# Antibody swaps around a helical lysine of a Blautia anti-sigma factor antagonist

A lysine projects from a helix of the target, an anti-sigma factor antagonist from Blautia, placing a positive charge beside a hydrophobic patch. The binder facing it is an antibody Fv. All structures and binding outcomes here come from computation, and none has been measured.

Target sequence: MCLSIFKHILSGREKMSLKIEKKNEGTKDTVFLTGRLDTTTASELDTFAEKELINTQELVLDFTGLEYISSAGLRVILKMQKLMNVKGTMKLIHVSDIIQDVFDITGFADILSIE

Starting design: VH: QVQLVQSGAEVKKPGSSVKVSCKASGYRFVLYDTSWVRQAPGQGLEYLGYIWPIIDEINYNEKFKGRVTITADKSTSTAYMELSSLRSEDTAVYYCARQKIRLGDYSGLDVWGQGTMVTVSS VL: DVVMTQSPLSLPVTLGQPASISCRSSQSLLTGNGNNLLNWFQQRPGQSPRRLIYKGSNRDSGVPDRFSGSGSGTDFTLKISRVEAEDVGVYYCMQYLQQPYTFGQGTKLEIK

This is the structural model for those sequences.
């Protein structure tokens, strides 16, 4: 079985759910979220933060590609913010108007740093 | 005004359990940790654990794990702490306290309840 | 667990004189963004604890300016510039860098 065919099949499934990419600059990490942060994908971000952001002191979450966020996704974002409040900073950038409205309605804008 | 009001004093027998309530007012209860701390007569402060109601995140001091249960009722803005299998050394004043978790304002236990005396005696 | 050690445990002071309480942690409480996660509490006789100082040196609203906190990392100090009768009580330091939160043993301040 060709590796390129196998990778194409896996990419299709990942593109339907959530794609998480990280750019590291020393103790600063920028994390790009693409797709949906929902009940089926929230654990992927939670696991990613636990494994990949251990030494992060400055965290930027880029929402440019994020199409949807559920209550499960919100819980993970809040959990990450609480962790980062202890060891550093976290801010959210490129938050869509729809997602911003969710943050405003829930009161989470009082906890989250959003640009 | 920000306030935490606790349930009244209790006298319990060894082996039983106690549930102390902590009613919050004047702030958005679910957005803050509510912590529990106890103080045996003439002794220092001992941390039991917390609940963060917005996501039901709960953490217990391992010393009390298995005997302490912390819960919250979001609709009444009330936190609860239950301690089971009570012994005489559990005789103490039990406090609830709020912790801010806002970005850049992580500042521990800024508001305390009045305390609830729990006496365990035969 | 982070161990918090206070000294002295008993502090008799003459009215109007300064008082100083030391707190040492078994590990640094300084975060990557420069905050010391150390609070000071006052417990007057028969009352619940009251926070005086947060993040090592920030005075809470309503706390008299005769109270000050200093130090960083593992060594912290609470100072009262001129002790008043209402300052009688027990003073605790607390770390909140990691769970479980832990307190010093307490320092009992008395007027002699």
């Amino acid at each position: 079985m060709c590796l390129s065919i196998f990778k194409h099949i896996l990419s299709g499934r990942e593109k339907m759910s959530l794609k998480i990419e990280k750019k590291n600059e020393g103790t600063k990490d920028t994390v790009f979220l693409t797709g949906r942060l929902d009940t089926t994908t929230a654990s992927e971000l939670d696991t990613f933060a636990e494994k990949e952001l251990i030494n992060t002191q400055e965290l930027v979450l880029d929402f440019t590609g994020l199409e949807y966020i559920s209550s499960a996704g919100l819980r993970v974002i809040l959990k990450m913010q609480k962790l980062m409040n202890v060891k550093g900073t976290m801010k959210l950038i490129h938050v869509s108007d729809i997602i911003q409205d969710v943050f405003d309605i829930t009161g989470f804008a009082d906890i989250l740093s959003i640009e | 005004q920000v306030q935490l009001v606790q349930s009244g004093a209790e006298v319990k027998k060894p082996g039983s359990s106690v549930k102390v309530s902590c009613k919050a007012s004047g702030y958005r209860f679910v957005l803050y940790d509510t912590s529990w701390v106890r103080q045996a007569p003439g002794q220092g402060l001992e941390y039991l654990g917390y609940i963060w109601p917005i996501i039901d995140e709960i953490n217990y001091n391992e010393k009390f794990k298995g005997r302490v249960t912390i819960t919250a009722d979001k609709s009444t803005s009330t936190a609860y702490m239950e301690l089971s299998s009570l012994r005489s050394e559990d005789t103490a004043v039990y406090y609830c306290a709020r912790q801010k978790i806002r970005l850049g304002d992580y500042s521990g236990l800024d508001v305390w309840g009045q305390g609830t005396m729990v006496t365990v005696s035969s | 667990d982070v161990v918090m050690t206070q000294s002295p445990l008993s502090l008799p002071v003459t009215l109007g004189q300064p008082a100083s309480i030391s707190c040492r942690s078994s590990q640094s409480l300084l975060t990557g963004n420069g905050n010391n996660l150390l609070n000071w509490f006052q417990q007057r006789p028969g009352q619940s604890p009251r926070r005086l100082i947060y993040k090592g040196s920030n005075r809470d609203s309503g706390v008299p300016d005769r109270f000050s906190g200093s130090g960083s990392g593992t060594d912290f100090t609470l100072k009262i510039s001129r002790v008043e009768a209402e300052d009688v009580g027990v003073y605790y330091c607390m770390q909140y860098l990691q769970q479980p939160y832990t307190f010093g043993q307490g320092t009992k301040l008395e007027i002699k």

Numbering runs sequentially along each chain and follows no antibody scheme. The lysine is target K82, which starts out in salt bridges with heavy-chain D33 and E57. Each trial is compared with the working design, the best variant so far.

## Trial 1: heavy-chain D33E and I101L

Heavy-chain D33 in CDR-H1 pairs with target K82, while heavy-chain I101 in CDR-H3 rests against that lysine and hydrogen-bonds through its backbone to target N85. If the binder takes on D33E and I101L, its engagement with the target will likely be preserved.

E33 keeps the salt bridge, and L101 only grazes target N85 and I111. New contacts, including a hydrogen bond from heavy-chain Y50 to target K82, may offset the looser packing. Neither swap is carried forward.

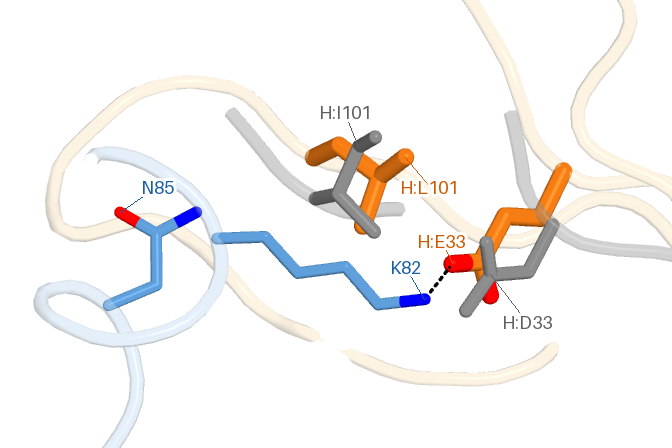
Heavy-chain I101L and D33E near target K82 and N85, with old side chains gray, new ones orange and target residues blue. The close-ups each come from a single predicted structure, whose polar contacts are dashed; only those that persist from model to model count as bonds in the text.

## Trial 2: light-chain L97K

Light-chain L97 in CDR-L3 makes only glancing contact with target V86. Think of L97K as a predicted upgrade to binding, which joins the working design.

The lysine is just as peripheral, so its own contacts do not explain the gain. Elsewhere, heavy-chain Y50 settles against target K82 and heavy-chain R102 against target D110 and I111, while heavy-chain L103 leaves target S113. The benefit may be indirect.

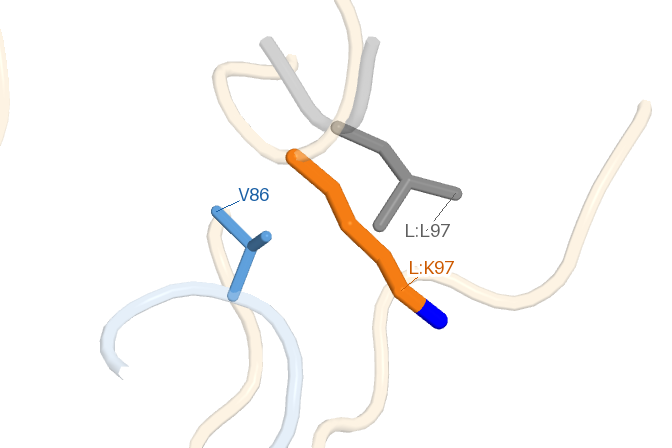
Light-chain L97K beside target V86.

## Trial 3: heavy-chain Y50Q and light-chain T31F

Heavy-chain Y50 in CDR-H2 lies against target K82, and light-chain T31 in CDR-L1 against target V86. The predicted effect of Y50Q with T31F on binding, judged against the working design, is a large reduction.

The variant cannot be placed reliably on the target. Losing the ring beside the lysine or crowding the valine could each be responsible.

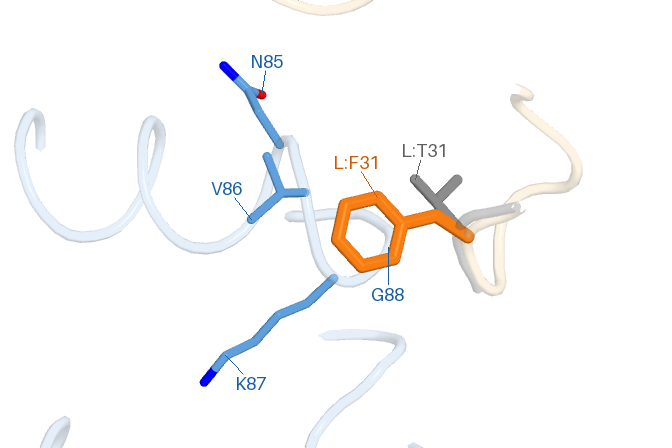
Light-chain T31F, laid onto the earlier design's pose, near target N85, V86, K87 and G88.

## Trial 4: heavy-chain I101D

Heavy-chain I101 contacts target K82 and I111, with its backbone bonded to target N85. The modelled affinity of the I101D variant, set against the working design, comes out far behind.

No dependable structure emerges. An acid near a lysine can look attractive, but leucine is tolerated here in trial 1, suggesting a nonpolar niche where stripping water from a carboxylate costs too much.

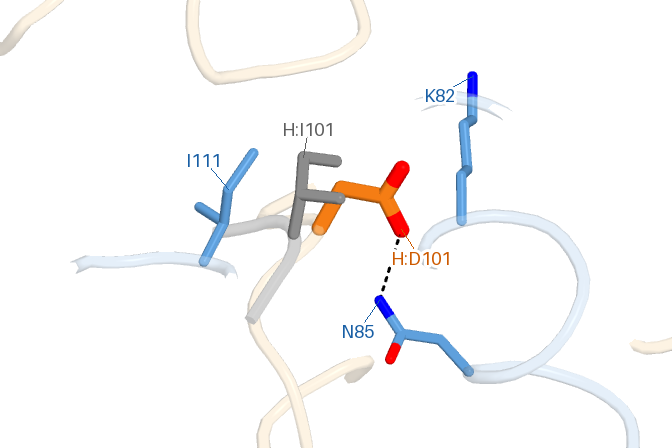
Heavy-chain I101D among target K82, N85 and I111.

## Trial 5: light-chain G32Q

Light-chain G32 in CDR-L1 shares a backbone-to-backbone hydrogen bond with target K87. If the binder takes on G32Q, its engagement will likely be severely impaired.

The bound geometry is too uncertain to read. Glycine may permit a close approach or a loop shape that a side chain obstructs.

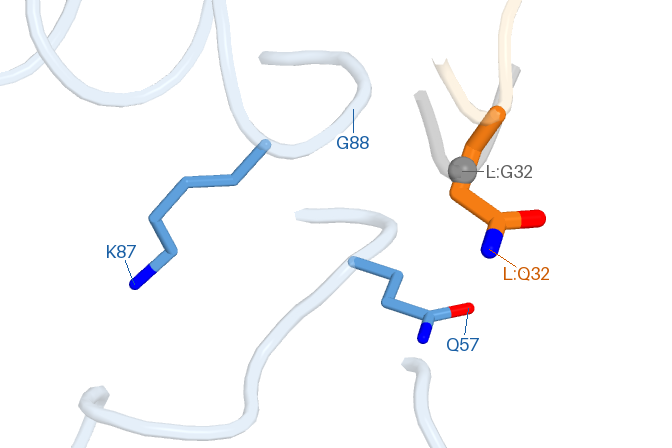
Light-chain G32Q near target Q57, K87 and G88.

## Trial 6: heavy-chain Y50A and light-chain N33R

Heavy-chain Y50 flanks target K82. Light-chain N33 sits against target G88 and T89 and hydrogen-bonds to the G88 backbone. Think of Y50A with N33R as a major downgrade to predicted binding.

There is no trustworthy pose to inspect. Both trials that remove Y50 fare badly, but neither isolates it, and arginine may simply be too long for the asparagine's place.

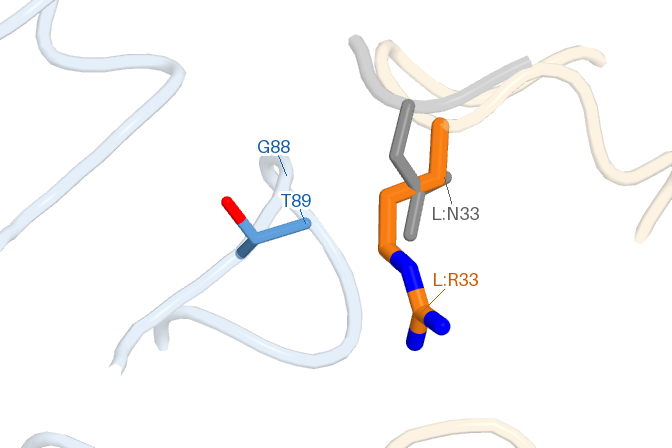
Light-chain N33R beside target G88 and T89.

## Trial 7: heavy-chain R28N and E57T

Heavy-chain R28 in CDR-H1 hydrogen-bonds to the backbone of target T106, and heavy-chain E57 in CDR-H2 pairs with target K82. The computed effect of R28N with E57T on binding is neutral, and the working design stands.

N28 only brushes T106, and T57 has no lasting contact. Heavy-chain L103 and G104 gain backbone hydrogen bonds with target I111, which may compensate for the missing salt bridge.

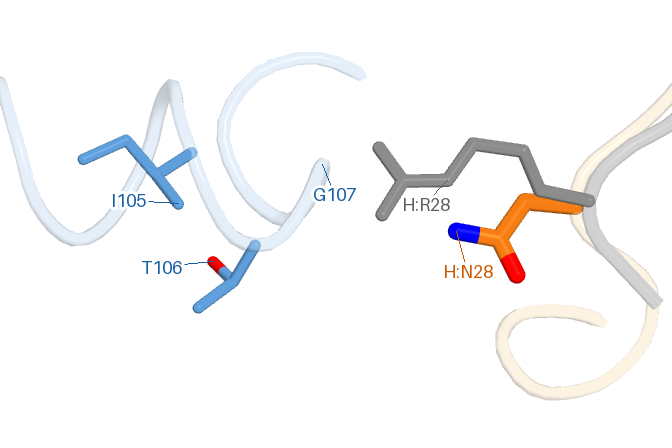
Heavy-chain R28N near target I105, T106 and G107.

## Trial 8: heavy-chain R102K and L103S

In CDR-H3, heavy-chain R102 bonds to the backbone of target A109 and lies along D110 and I111. Heavy-chain L103 leans on target N85 and T89. The predicted affinity of the variant with R102K and L103S comes out far ahead, and both swaps enter the working design.

K102 touches the target only lightly. S103 hydrogen-bonds to the backbone of target M90, pairs its own backbone with that of I111, and meets S113. A small polar residue probably satisfies backbone groups that leucine cannot, though the swaps are not tested separately.

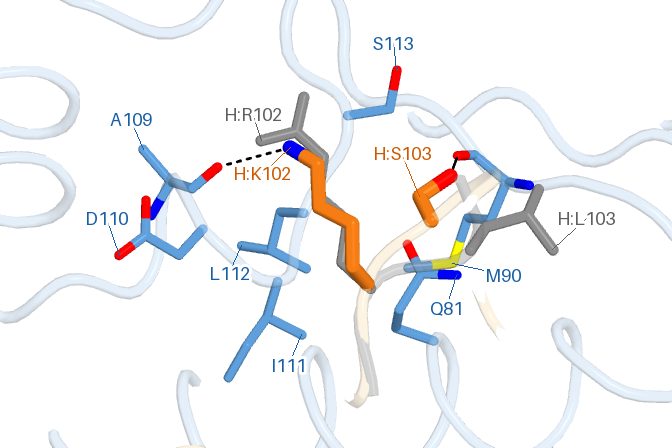
Heavy-chain L103S and R102K near target Q81, M90 and A109 through S113.

## Trial 9: heavy-chain D33T and K102Y

Heavy-chain D33 holds its salt bridge to target K82, while heavy-chain K102 skims target N85, D110 and I111. If the binder takes on D33T and K102Y, its engagement will likely be impaired.

Y102 rests against D110, but T33 hardly reaches K82. Losing the charge pair is a plausible cause, consistent with the tolerated glutamate in trial 1, although the tyrosine may contribute.

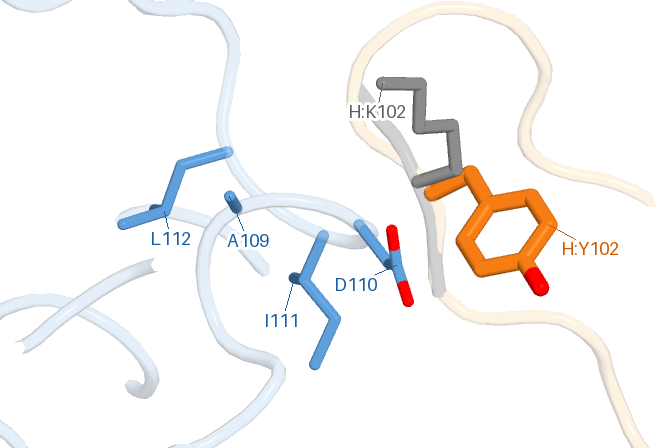
Heavy-chain K102Y alongside target A109, D110, I111 and L112.

## Trial 10: heavy-chain I54V and S103N

Heavy-chain I54 in CDR-H2 covers target L78 and F108, and heavy-chain S103 engages target M90, I111 and S113. Think of I54V with S103N as an expected upgrade to binding. The working design takes both.

V54 keeps the same hydrophobic partners. N103 retains the serine's contacts and adds packing and a hydrogen bond with target Q81. The amide's longer reach may explain the gain, but a share for valine cannot be excluded.

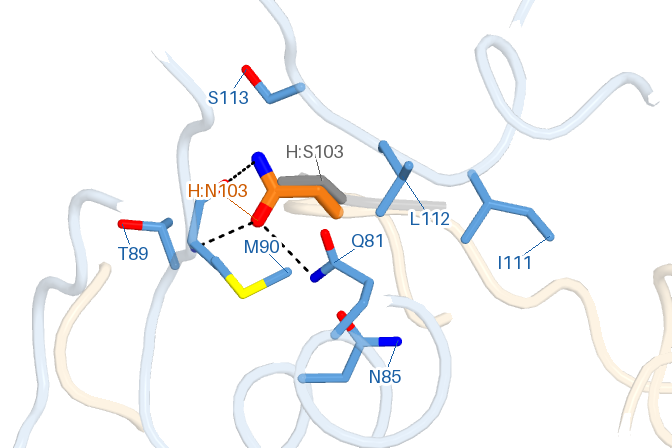
Heavy-chain S103N among target residues including Q81, M90, I111 and S113.

## Trial 11: heavy-chain I55Q and light-chain T31G

Heavy-chain I55 in CDR-H2 spans the helical target residues R75, L78 and K79, and light-chain T31 meets target V86. The modelled effect of I55Q with T31G on binding is a steep reduction.

Q55 contacts R75 and bonds to its backbone but gives up L78 and K79, while G31 scarcely reaches V86. Heavy-chain Y50 also loses hold of target K82. The new hydrogen bond seems a poor exchange for the packing lost by both chains.

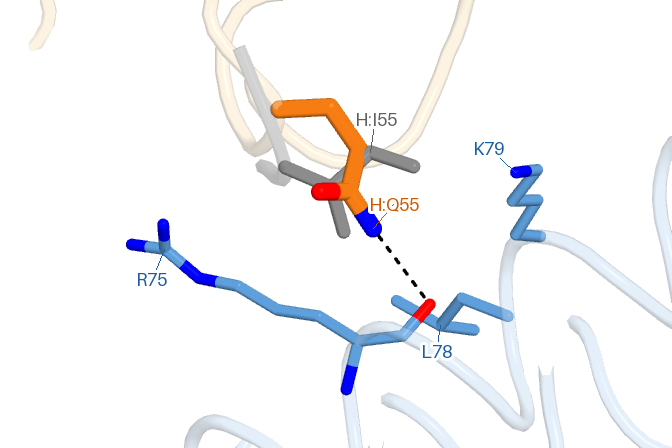
Heavy-chain I55Q facing target R75, L78 and K79.

## Trial 12: heavy-chain N103D and light-chain G32R

Heavy-chain N103 hydrogen-bonds to target Q81, M90 and I111, and light-chain G32 to target K87. The computed affinity of the variant with N103D and G32R comes out far behind the working design's.

Those bonds all disappear. D103 makes only faint contact with target N85, G88 and T89, and R32 lies against target Q57. Aspartate's side chain cannot donate hydrogen bonds as serine and asparagine can, but trial 5 suggests that replacing the glycine could be damaging enough alone.

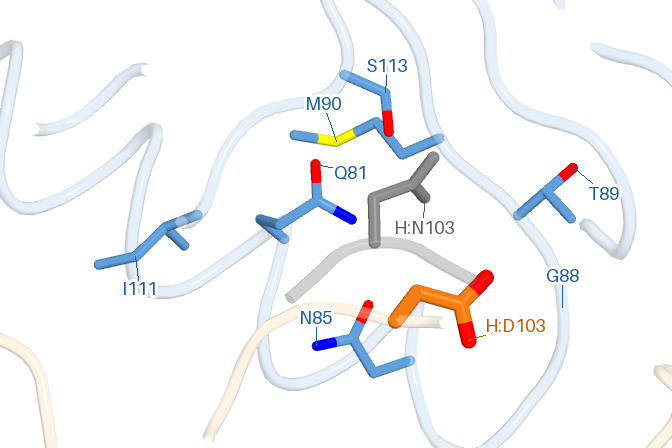
Heavy-chain N103D near target residues including Q81, N85, G88, T89 and M90.

## Trial 13: heavy-chain Y106R

Heavy-chain Y106 in CDR-H3 lies over target N85 and V86. If the binder takes on Y106R, its engagement will likely be greatly impaired.

The arginine finds no stable partner on the target. This part of the helix appears to suit a broad ring better than a flexible, charged chain.

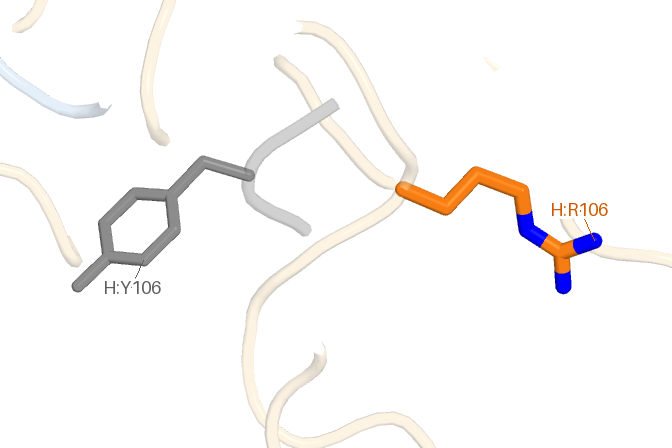
Heavy-chain Y106R, with the old binder laid onto the new pose and no target residue close enough to draw.

## Trial 14: heavy-chain I55V and light-chain G32S

Heavy-chain I55 contacts target R75, L78 and K79, and light-chain G32 bonds to the backbone of target K87. Think of I55V with G32S as a predicted downgrade to binding.

V55 keeps the same partners, whereas S32 trades the K87 bond for contact with target Q57. Heavy-chain K102 and N103 also lose their bonds to target D110 and M90, respectively. The other swaps of this glycine make G32S the likelier cause, though it is not isolated.

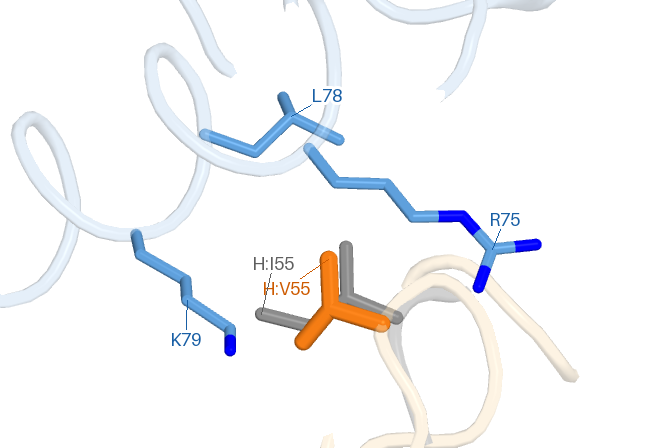
Heavy-chain I55V beside target R75, L78 and K79.

## The resulting design

The best design comes from trial 10 and carries light-chain L97K with heavy-chain I54V, R102K and L103N. It is predicted to bind far better than the start, with a confidently modelled interface.

Final design: VH: QVQLVQSGAEVKKPGSSVKVSCKASGYRFVLYDTSWVRQAPGQGLEYLGYIWPVIDEINYNEKFKGRVTITADKSTSTAYMELSSLRSEDTAVYYCARQKIKNGDYSGLDVWGQGTMVTVSS VL: DVVMTQSPLSLPVTLGQPASISCRSSQSLLTGNGNNLLNWFQQRPGQSPRRLIYKGSNRDSGVPDRFSGSGSGTDFTLKISRVEAEDVGVYYCMQYKQQPYTFGQGTKLEIK

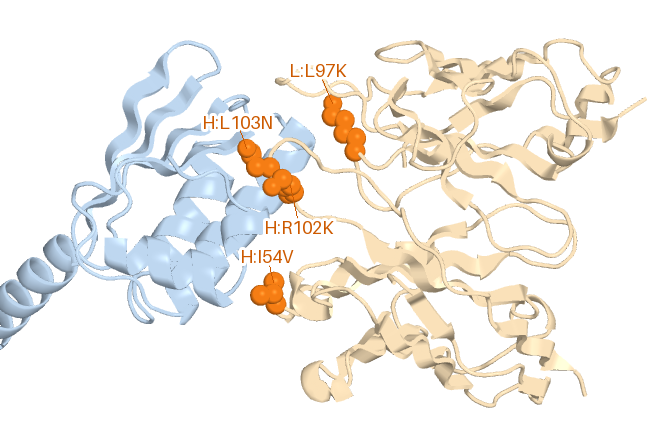
The whole final complex, with the target pale blue, the binder pale orange and side chains that differ from the start as orange spheres.

## What this target wants from a binder

The predictions favor surrounding target K82 with an acid at heavy-chain 33, aromatic rings at 50 and 52, and an aliphatic residue at 101. The salt bridge from heavy-chain E57 appears more dispensable. Around target L78, they favor branched hydrophobic residues, with valine at heavy-chain 54 and isoleucine at 55 in the best design.

In CDR-H3, they favor a compact, neutral hydrogen-bond donor at heavy-chain 103, facing target Q81 and M90, together with lysine at 102 and tyrosine at 106. Light-chain T31, G32 and N33 are best retained along target V86 through T89, and lysine is preferred to leucine at light-chain 97 for reasons that remain unclear.

The clearest swaps to avoid, each sharply lowering predicted binding on its own, are heavy-chain I101D and Y106R and light-chain G32Q. Paired swaps also argue, less directly, against an acid at heavy-chain 103, a polar residue at heavy-chain 55, and removing the ring of heavy-chain Y50 or the charge of heavy-chain D33.